# Side-chain swaps in an antibody Fv against a lipoyl-binding domain-containing protein

The target is a lipoyl-binding domain-containing protein from Bdellovibrionota.

Target sequence: MAAEGAPKSGEYQDGKLWFQRRSSVVTIGLTDMAIEEIGSVQKIDFPDEGEDFGKGEVVLTIDGSNGSIEVTTPAAGLVQSINEKLTEEPDTVTEDPLEEGWLIKLEIEDPSDLKEYA

Starting Fv, numbered sequentially along each chain: VH: EVQLVESGGGLVQPGRSLRLSCTASGFTFDLYAMSWVRQAPGKGLEWVAEIENKKYSYHTEYAESVKGRFTISRDDSKSIVYLQMNSLRTEDTALYYCTRTVSGRRRRKNPGRPRMDVWGKGTTVTVSS VL: DIQMTQSPSSVSASVGDRVTITCRASQSISSRLNWYQQKPGKAPKLLIYAADILHSGVPSRFSGSGSGTDFTLTISSLQPEDFASYFCQQFSSYPLTFGGGTKVEME

A model of the two together, with the target as the first chain:
């Protein structure tokens, strides 16, 4: 069910993560703030495609040169896809976190979960 | 719109076969497991069979009452799940629902929370002399 | 096989009542239990999964609780559209099994 007023983009988890929504699919990734904290991205522990997560659950962990971050979901849903390029080139997240460094796409249950990020 | 549409039900004699089909639309079919659940007239729900997606090797499970007689399968290119029902018995008489099932299988440590989150309207199978 | 016993088999209630339905498993299933609603002539709908997680779009008057063998579905203030049958379903082990159902009907 589409929710009126659900934003098509936003930041969450203390400004460390971003999302972009098209219909019921949400793409998430790291902000520049997160990169500043963890440094160069070295390893990403991706979930399985089709794995379900509730809102706010840890969906993956990223290890950087200066620390790690647990990436949470902004809405309940299933992992539709992962950015497979990052399994071989994880530093893409460091170099282009807002575009090519996207992490996963979620097929979300209810866009209204995103209203708090407006 | 997410939809599951069952077909293939009918009246058949004991010992005969029937194949049910369920056509899915409005969602990413190959992310989900699929299940069949049946309901005899005036009775409760009985789980029949489940098939996982390709990531979990299309693993299947069956209720004991149908094992060896029924086969669940899927065609991801057509977004269809099937239930082949052989050696039908009168106690197989029921309304058969197709369900979209969030998989409980995980490669990671967190346990899954499997559930049948979308149901079709069902197709009636009557097994009678 | 894990058997699921629901009680009561039926309950008569009025709009605005608090309704409690119980489900008991024949062995511990942790929190591996779902609840479904079925209105006459309609397919079931998922209400609650993993004992206490509300499915998307389900009104907050529905809640689930319990762990181990004893589980409860509560409707805090019954509405006209809540007159239906309710089924629990365990997912601890195959075969998956449903309870026998509880019919909530108008007093």
């Amino acid at each position: 069910m589409a929710a009126e007023g659900a934003p098509k983009s936003g930041e969450y988890q203390d400004g460390k993560l971003w999302f972009q929504r098209r219909s019921s699919v949400v793409t998430i990734g790291l902000t520049d703030m997160a990169i500043e904290e963890i440094g160069s991205v070295q390893k990403i522990d991706f979930p399985d495609e089709g794995e379900d997560f509730g809102k706010g659950e840890v969906v993956l962990t990223i290890d950087g040169s200066n620390g790690s971050i647990e990436v949470t979901t902004p809405a309940a849903g299933l992992v539709q896809s992962i950015n497979e390029k990052l399994t071989e080139e994880p530093d893409t997240v460091t170099e282009d976190p807002l575009e090519e460094g996207w992490l996963i796409k979620l097929e979300i249950e209810d866009p209204s979960d995103l209203k708090e990020y407006a | 719109e997410v939809q599951l549409v069952e077909s293939g039900g009918g009246l058949v004699q004991p010992g005969r076969s029937l194949r049910l089909s369920c056509t899915a639309s409005g969602f990413t079919f190959d992310l989900y497991a699929m299940s069949w659940v049946r309901q005899a007239p005036g009775k409760g729900l009985e789980w029949v069979a489940e098939i996982e997606n390709k990531k979990y090797s299309y693993h299947t499970e069956y209720a004991e009452s149908v094992k060896g007689r029924f086969t669940i399968s899927r065609d991801d290119s057509k977004s269809i799940v099937y239930l082949q029902m052989n050696s039908l018995r009168t106690e197989d008489t029921a309304l058969y629902y197709c369900t979209r099932t969030v998989s409980g299988r995980r490669r990671r440590k967190n346990p899954g929370r499997p559930r049948m989150d979308v149901w079709g309207k069902g197709t009636t199978v009557t097994v009678s002399s | 096989d894990i058997q699921m016993t629901q009680s009561p088999s039926s309950v008569s209630a009025s709009v605005g009542d608090r309704v409690t339905i119980t489900c008991r498993a024949s062995q511990s299933i942790s929190s591996r239990l779902n609840w479904y609603q079925q209105k006459p002539g309609k397919a079931p709908k998922l209400l609650i999964y993993a004992a206490d997680i509300l499915h998307s779009g389900v009104p907050s008057r529905f809640s689930g609780s319990g762990s181990g063998t004893d589980f409860t579905l509560t409707i805090s203030s019954l509405q006209p559209e809540d007159f239906a049958s309710y089924f629990c379903q365990q997912f601890s082990s195959y075969p998956l099994t449903f309870g026998g159902g509880t019919k909530v009907e108008m007093e």

Every structure and effect on binding described here comes from computation, not experiment.

## Light-chain His55Arg

Light-chain His55, in CDR-L2, only grazes target Glu109. In a word, the prediction for His55Arg is better, and this variant becomes the baseline. Arginine rests against Glu109, which also gains a hydrogen bond to the backbone of light-chain Ser56. A longer, positive side chain probably suits this acidic spot.

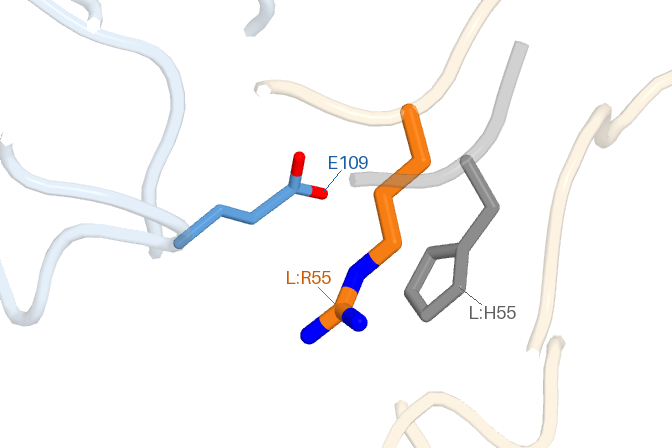
Light-chain His55Arg beside target Glu109, with the old side chain gray, the new one orange and the target blue. Each close-up shows one of several predicted models, with close polar atoms joined by dashes; the text counts only contacts that most of the models share.

## Heavy-chain Phe27Trp + Tyr32Ala + Asn110Leu

In CDR-H1, Phe27 brushes target Glu107, while Tyr32 lies against target Leu78 and Glu107. Asn110, in CDR-H3, contacts target Phe53 and hydrogen-bonds to Glu51, Asp52 and Glu57. Together, the swaps sharply decrease predicted affinity. No reliable binding pose emerges. Lost aromatic packing or hydrogen bonds could be responsible, but no single swap can be blamed.

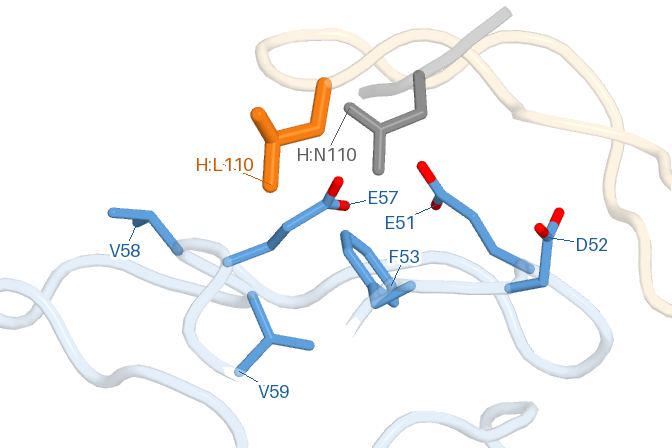
Heavy-chain Asn110Leu near target Glu51, Asp52, Phe53 and Glu57.

## Light-chain Ser56Asp

Ser56, in CDR-L2, hydrogen-bonds to target Glu109 and Asp113. What follows from replacing it with aspartate is a large impairment of predicted binding. The Fv cannot be placed with confidence, plausibly because the new carboxylate repels both acidic partners.

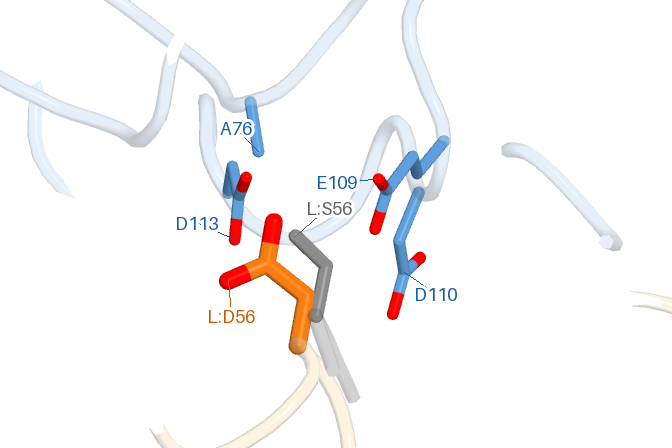
Light-chain Ser56Asp near target Glu109, Asp110 and Asp113.

## Heavy-chain Gly26Asn

Gly26, in CDR-H1, makes marginal contact with target Ser24 and Glu107. The predicted effect of Gly26Asn is best summed up as neutral, and the baseline stands. Asparagine merely skims Ser24, suggesting that it finds little to engage at this edge.

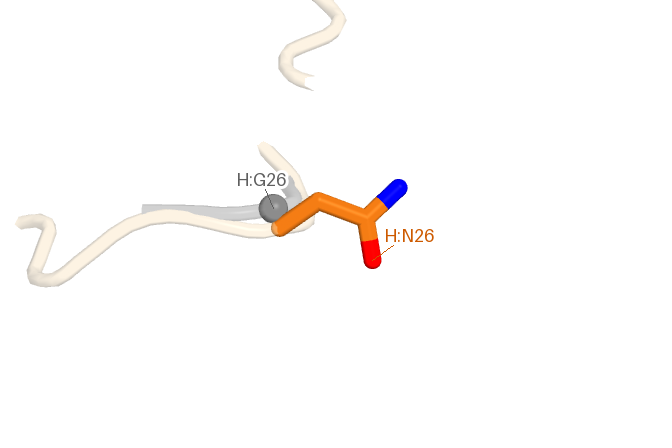
Heavy-chain Gly26Asn, with no target residue close enough to draw.

## Heavy-chain Leu31Lys + Lys109Met + light-chain Ser56Tyr

Leu31, in CDR-H1, lies against target Leu78, Gln80 and Glu107. Lys109, in CDR-H3, forms a salt bridge with target Asp45 and contacts Pro47, Glu51, Phe53 and Val59. Light-chain Ser56 bonds to target Glu109 and Asp113. The combined change greatly lowers predicted affinity, leaving no dependable pose. It removes packing, a charge pair and a small hydrogen-bond donor at once, so the causes cannot be separated.

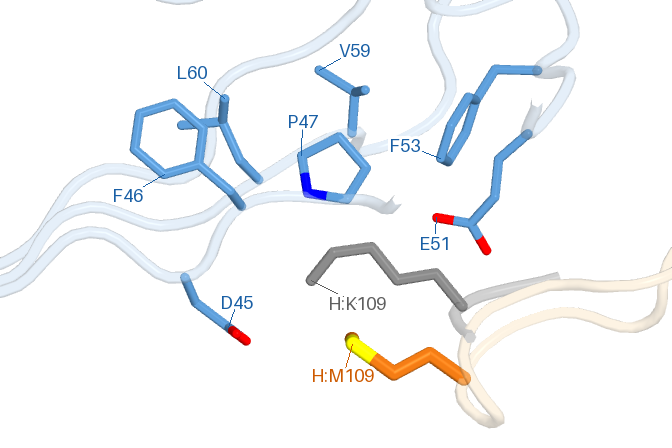
Heavy-chain Lys109Met near target Asp45, Pro47, Glu51, Phe53 and Val59.

## Light-chain Ser56His

Histidine replaces the CDR-L2 serine that bonds to target Glu109 and Asp113. The expected consequence is impaired binding. Histidine settles against target Asp110 without those bonds, the pose shifts, and heavy-chain Leu31 and Tyr32 lose their packing with target Glu107. The ring seems unable to reproduce the geometry of the small hydroxyl.

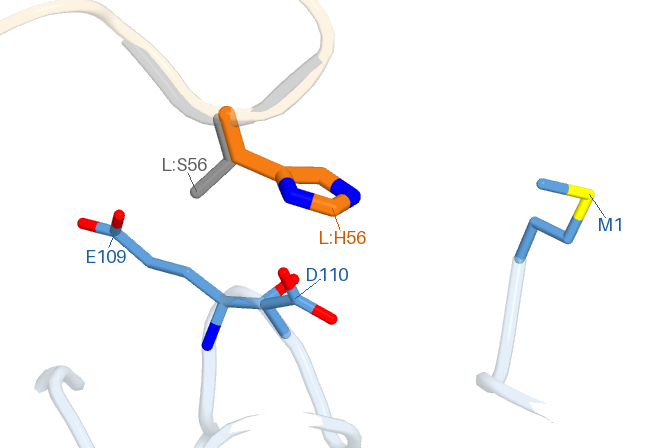
Light-chain Ser56His near target Met1, Glu109 and Asp110, with the old binder laid onto the new pose.

## Heavy-chain Thr28Ser

The side chain of Thr28, in CDR-H1, hydrogen-bonds to target Gln80 and Glu107. In a word, the computed result of Thr28Ser is worse. Serine keeps the Gln80 bond but holds Glu107 only through its own backbone, and nearby packing loosens. Threonine's methyl group may orient the hydroxyl toward both partners.

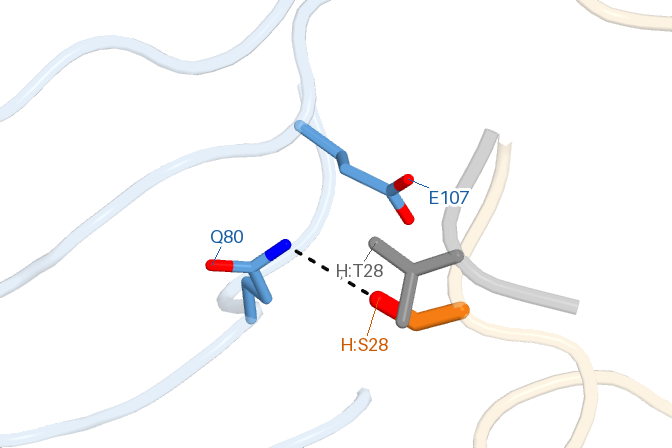
Heavy-chain Thr28Ser beside target Gln80 and Glu107.

## Heavy-chain Val102Leu

Val102, in CDR-H3, sits against target Asp52 and Leu78. Val102Leu leaves predicted affinity essentially unaltered and is not carried forward. Leucine retains only the Asp52 contact. Gains elsewhere, including a salt bridge from heavy-chain Lys55 to target Asp48, may offset the lost packing.

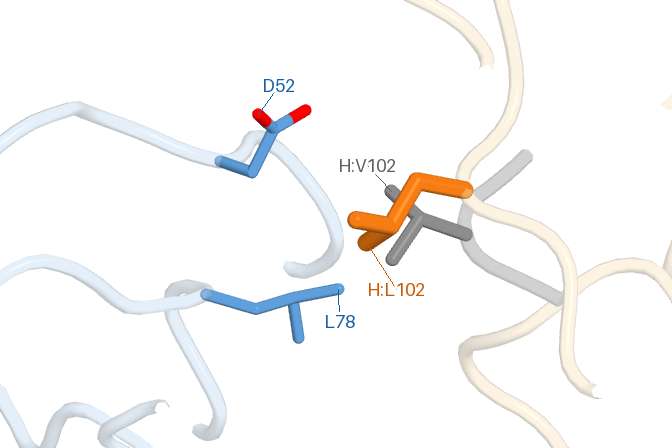
Heavy-chain Val102Leu beside target Asp52 and Leu78.

## Heavy-chain Arg108Gly + Gly112Ala + Arg113Lys

All three positions lie in CDR-H3. Arg108 forms a salt bridge with target Asp45 and also contacts Phe46, Asp48 and Glu51. Heavy-chain Gly112 has no stable partner, and Arg113 pairs with target Asp52 and Glu57. What follows from the swaps is enhanced predicted binding, and all three enter the baseline.

The new glycine and lysine only brush the target, and alanine makes no lasting contact. Elsewhere, heavy-chain Gly26 gains a backbone hydrogen bond to target Ser24, and heavy-chain Thr28 packs against target Gln80. The contacts do not readily explain the gain, although the loop's preferred shape may have changed.

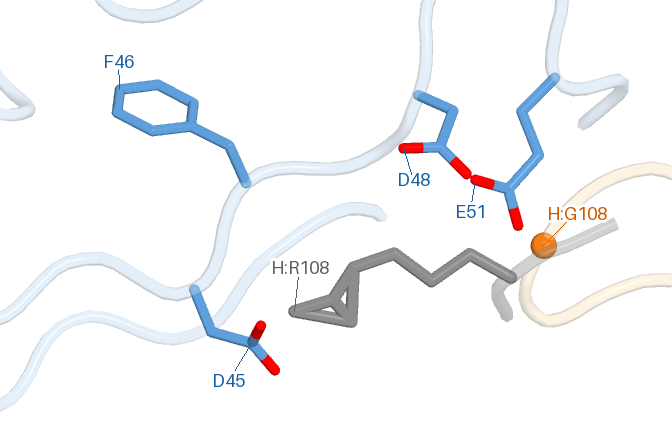
Heavy-chain Arg108Gly near target Asp45, Phe46, Asp48 and Glu51.

## Heavy-chain Thr28Glu

In this baseline, Thr28 bonds to target Gln80 and Glu107 and also rests against the former. The prediction for Thr28Glu is, in short, far worse. Glutamate still touches Gln80 but makes none of the hydrogen bonds. Its length and its repulsion by Glu107 probably both contribute.

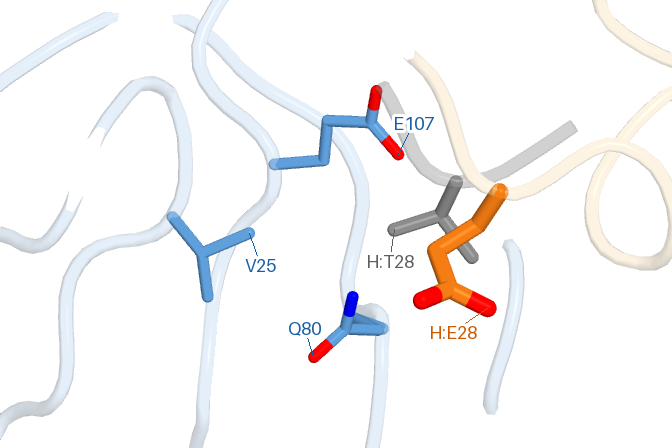
Heavy-chain Thr28Glu near target Val25, Gln80 and Glu107.

## Heavy-chain Thr28Leu

Leucine replaces the same threonine, removing the hydroxyl that engages target Gln80 and Glu107. The swap strongly decreases modelled affinity. Leucine contacts target Val25, Gln80 and Glu107 and keeps the backbone bond, while heavy-chain Gly26 loses its bond to target Ser24. Added packing apparently cannot replace the hydroxyl's hydrogen bonds.

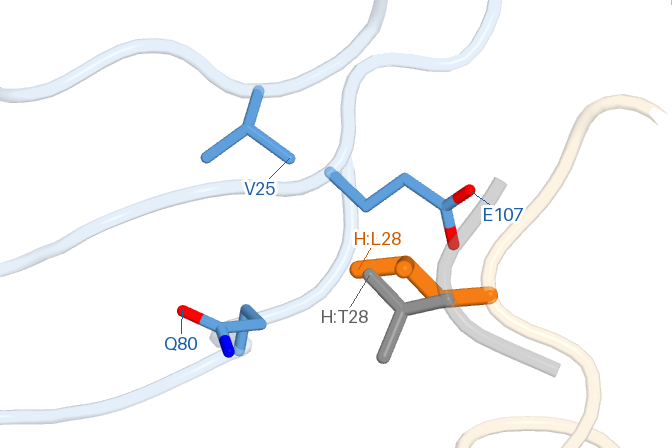
Heavy-chain Thr28Leu near target Val25, Gln80 and Glu107.

## Heavy-chain Lys113Arg

Lys113, in CDR-H3, scarcely reaches target Asp52. Returning it to arginine brings a predicted enhancement of binding, and this variant becomes the baseline. The salt bridge to Asp52 returns, probably helped by the reach of the broad guanidinium group. Heavy-chain Arg105 also gains a backbone bond with target Asp52, and heavy-chain Arg107 engages target Glu51 and Phe53. The earlier triple swap thus appears to improve binding in the model despite its lysine.

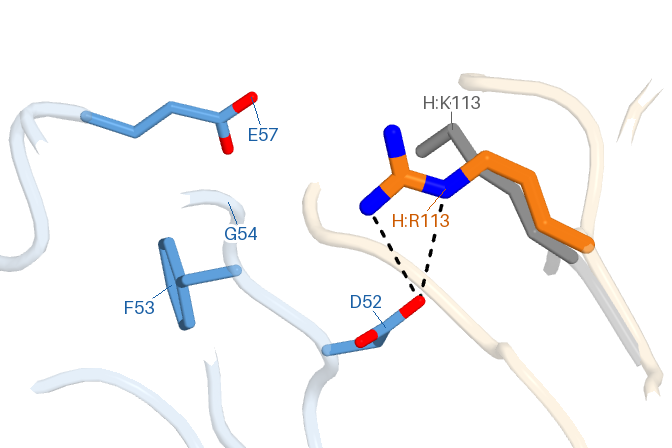
Heavy-chain Lys113Arg near target Asp52, Phe53, Gly54 and Glu57.

## Heavy-chain Glu52Ala + Pro111Arg + Arg115Tyr

Glu52 in CDR-H2 and Pro111 in CDR-H3 lack persistent target contacts, whereas Arg115, also in CDR-H3, forms salt bridges with target Asp52 and Glu109. Put briefly, the computed outcome is much worse. No trustworthy pose results. Losing both salt bridges is a likely cause, though the other swaps may contribute.

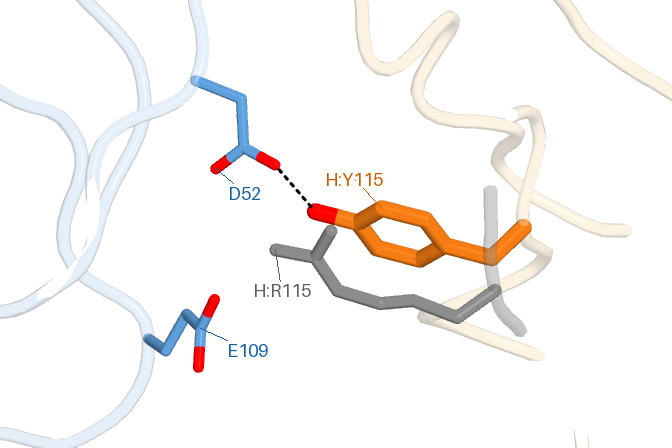
Heavy-chain Arg115Tyr beside target Asp52 and Glu109.

## Heavy-chain Val102Met

Val102 of CDR-H3 now rests against target Leu78 alone. Methionine here greatly reduces predicted affinity. It hardly meets Leu78, the pose moves, and heavy-chain Arg105 loses its backbone bond to target Asp52. Since leucine also gives up Leu78 without penalty in an earlier baseline, the likelier problem is displacement of the Fv by the longer side chain.

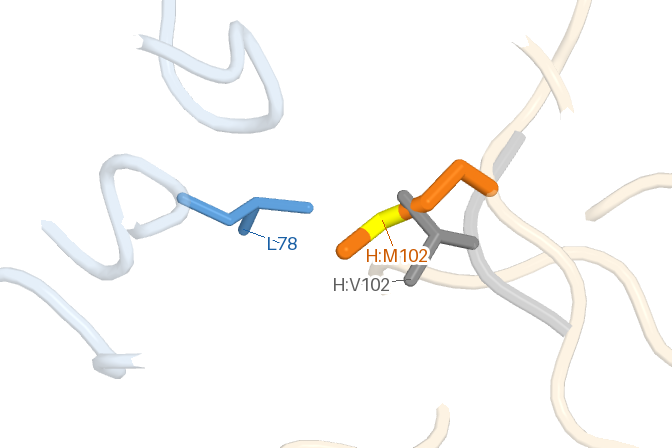
Heavy-chain Val102Met beside target Leu78.

## Light-chain Ser56Ile

Ser56 of CDR-L2 bonds to target Glu109 and Asp113 and now also touches Asp110. What follows from Ser56Ile is severe impairment of predicted binding. Isoleucine lies against Asp110 and Asp113 without hydrogen bonds, and in the shifted pose heavy-chain Arg107 loses its salt bridge to target Glu51. A nonpolar branch seems poorly matched to these carboxylates.

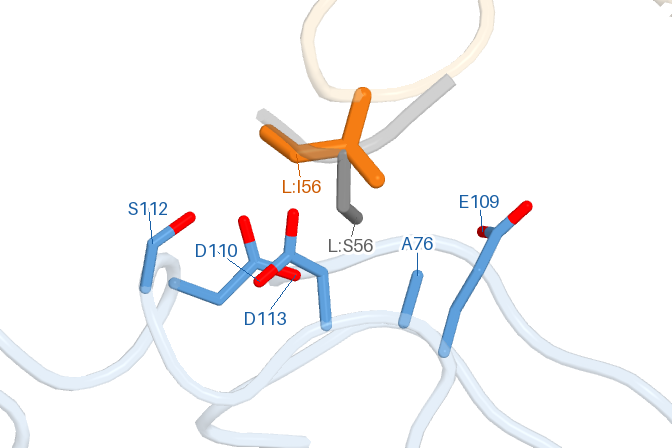
Light-chain Ser56Ile near target Glu109, Asp110, Ser112 and Asp113.

## The resulting design and the target's preferences

The best design carries light-chain His55Arg and heavy-chain Arg108Gly + Gly112Ala. It has a confidently modelled interface and is predicted to bind far better than the starting Fv.

Final sequence: VH: EVQLVESGGGLVQPGRSLRLSCTASGFTFDLYAMSWVRQAPGKGLEWVAEIENKKYSYHTEYAESVKGRFTISRDDSKSIVYLQMNSLRTEDTALYYCTRTVSGRRRGKNPARPRMDVWGKGTTVTVSS VL: DIQMTQSPSSVSASVGDRVTITCRASQSISSRLNWYQQKPGKAPKLLIYAADILRSGVPSRFSGSGSGTDFTLTISSLQPEDFASYFCQQFSSYPLTFGGGTKVEME

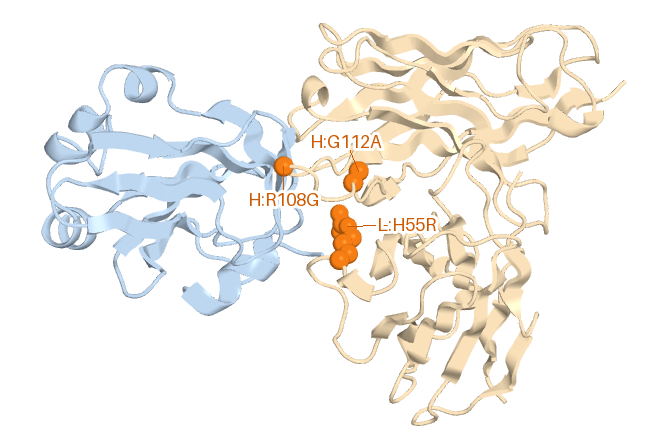
The final complex, with the target pale blue, the binder pale orange and side chains that differ from the start as orange spheres.

Against this acidic surface, the predictions favor well-placed arginines. Heavy-chain Arg107 pairs with target Asp45 and Glu51, heavy-chain Arg113 with target Asp52, and heavy-chain Arg115 with target Asp52 and Glu109, the last of which light-chain Arg55 also contacts. Charge alone is insufficient: lysine serves less well at heavy-chain 113, and giving up heavy-chain Arg108 for glycine is favorable alongside Gly112Ala.

The predictions also favor small hydroxyl side chains at two sites: heavy-chain Thr28 for target Gln80 and Glu107, and light-chain Ser56 for target Glu109 and Asp113. Heavy-chain Leu31, Tyr32 and Val102 supply hydrophobic packing around target Leu78, with leucine tolerated at 102 in the one baseline tested. The changes to avoid are acidic or bulkier residues at either hydroxyl site, serine at heavy-chain 28, methionine at heavy-chain 102 and, less certainly, removal of heavy-chain Arg115.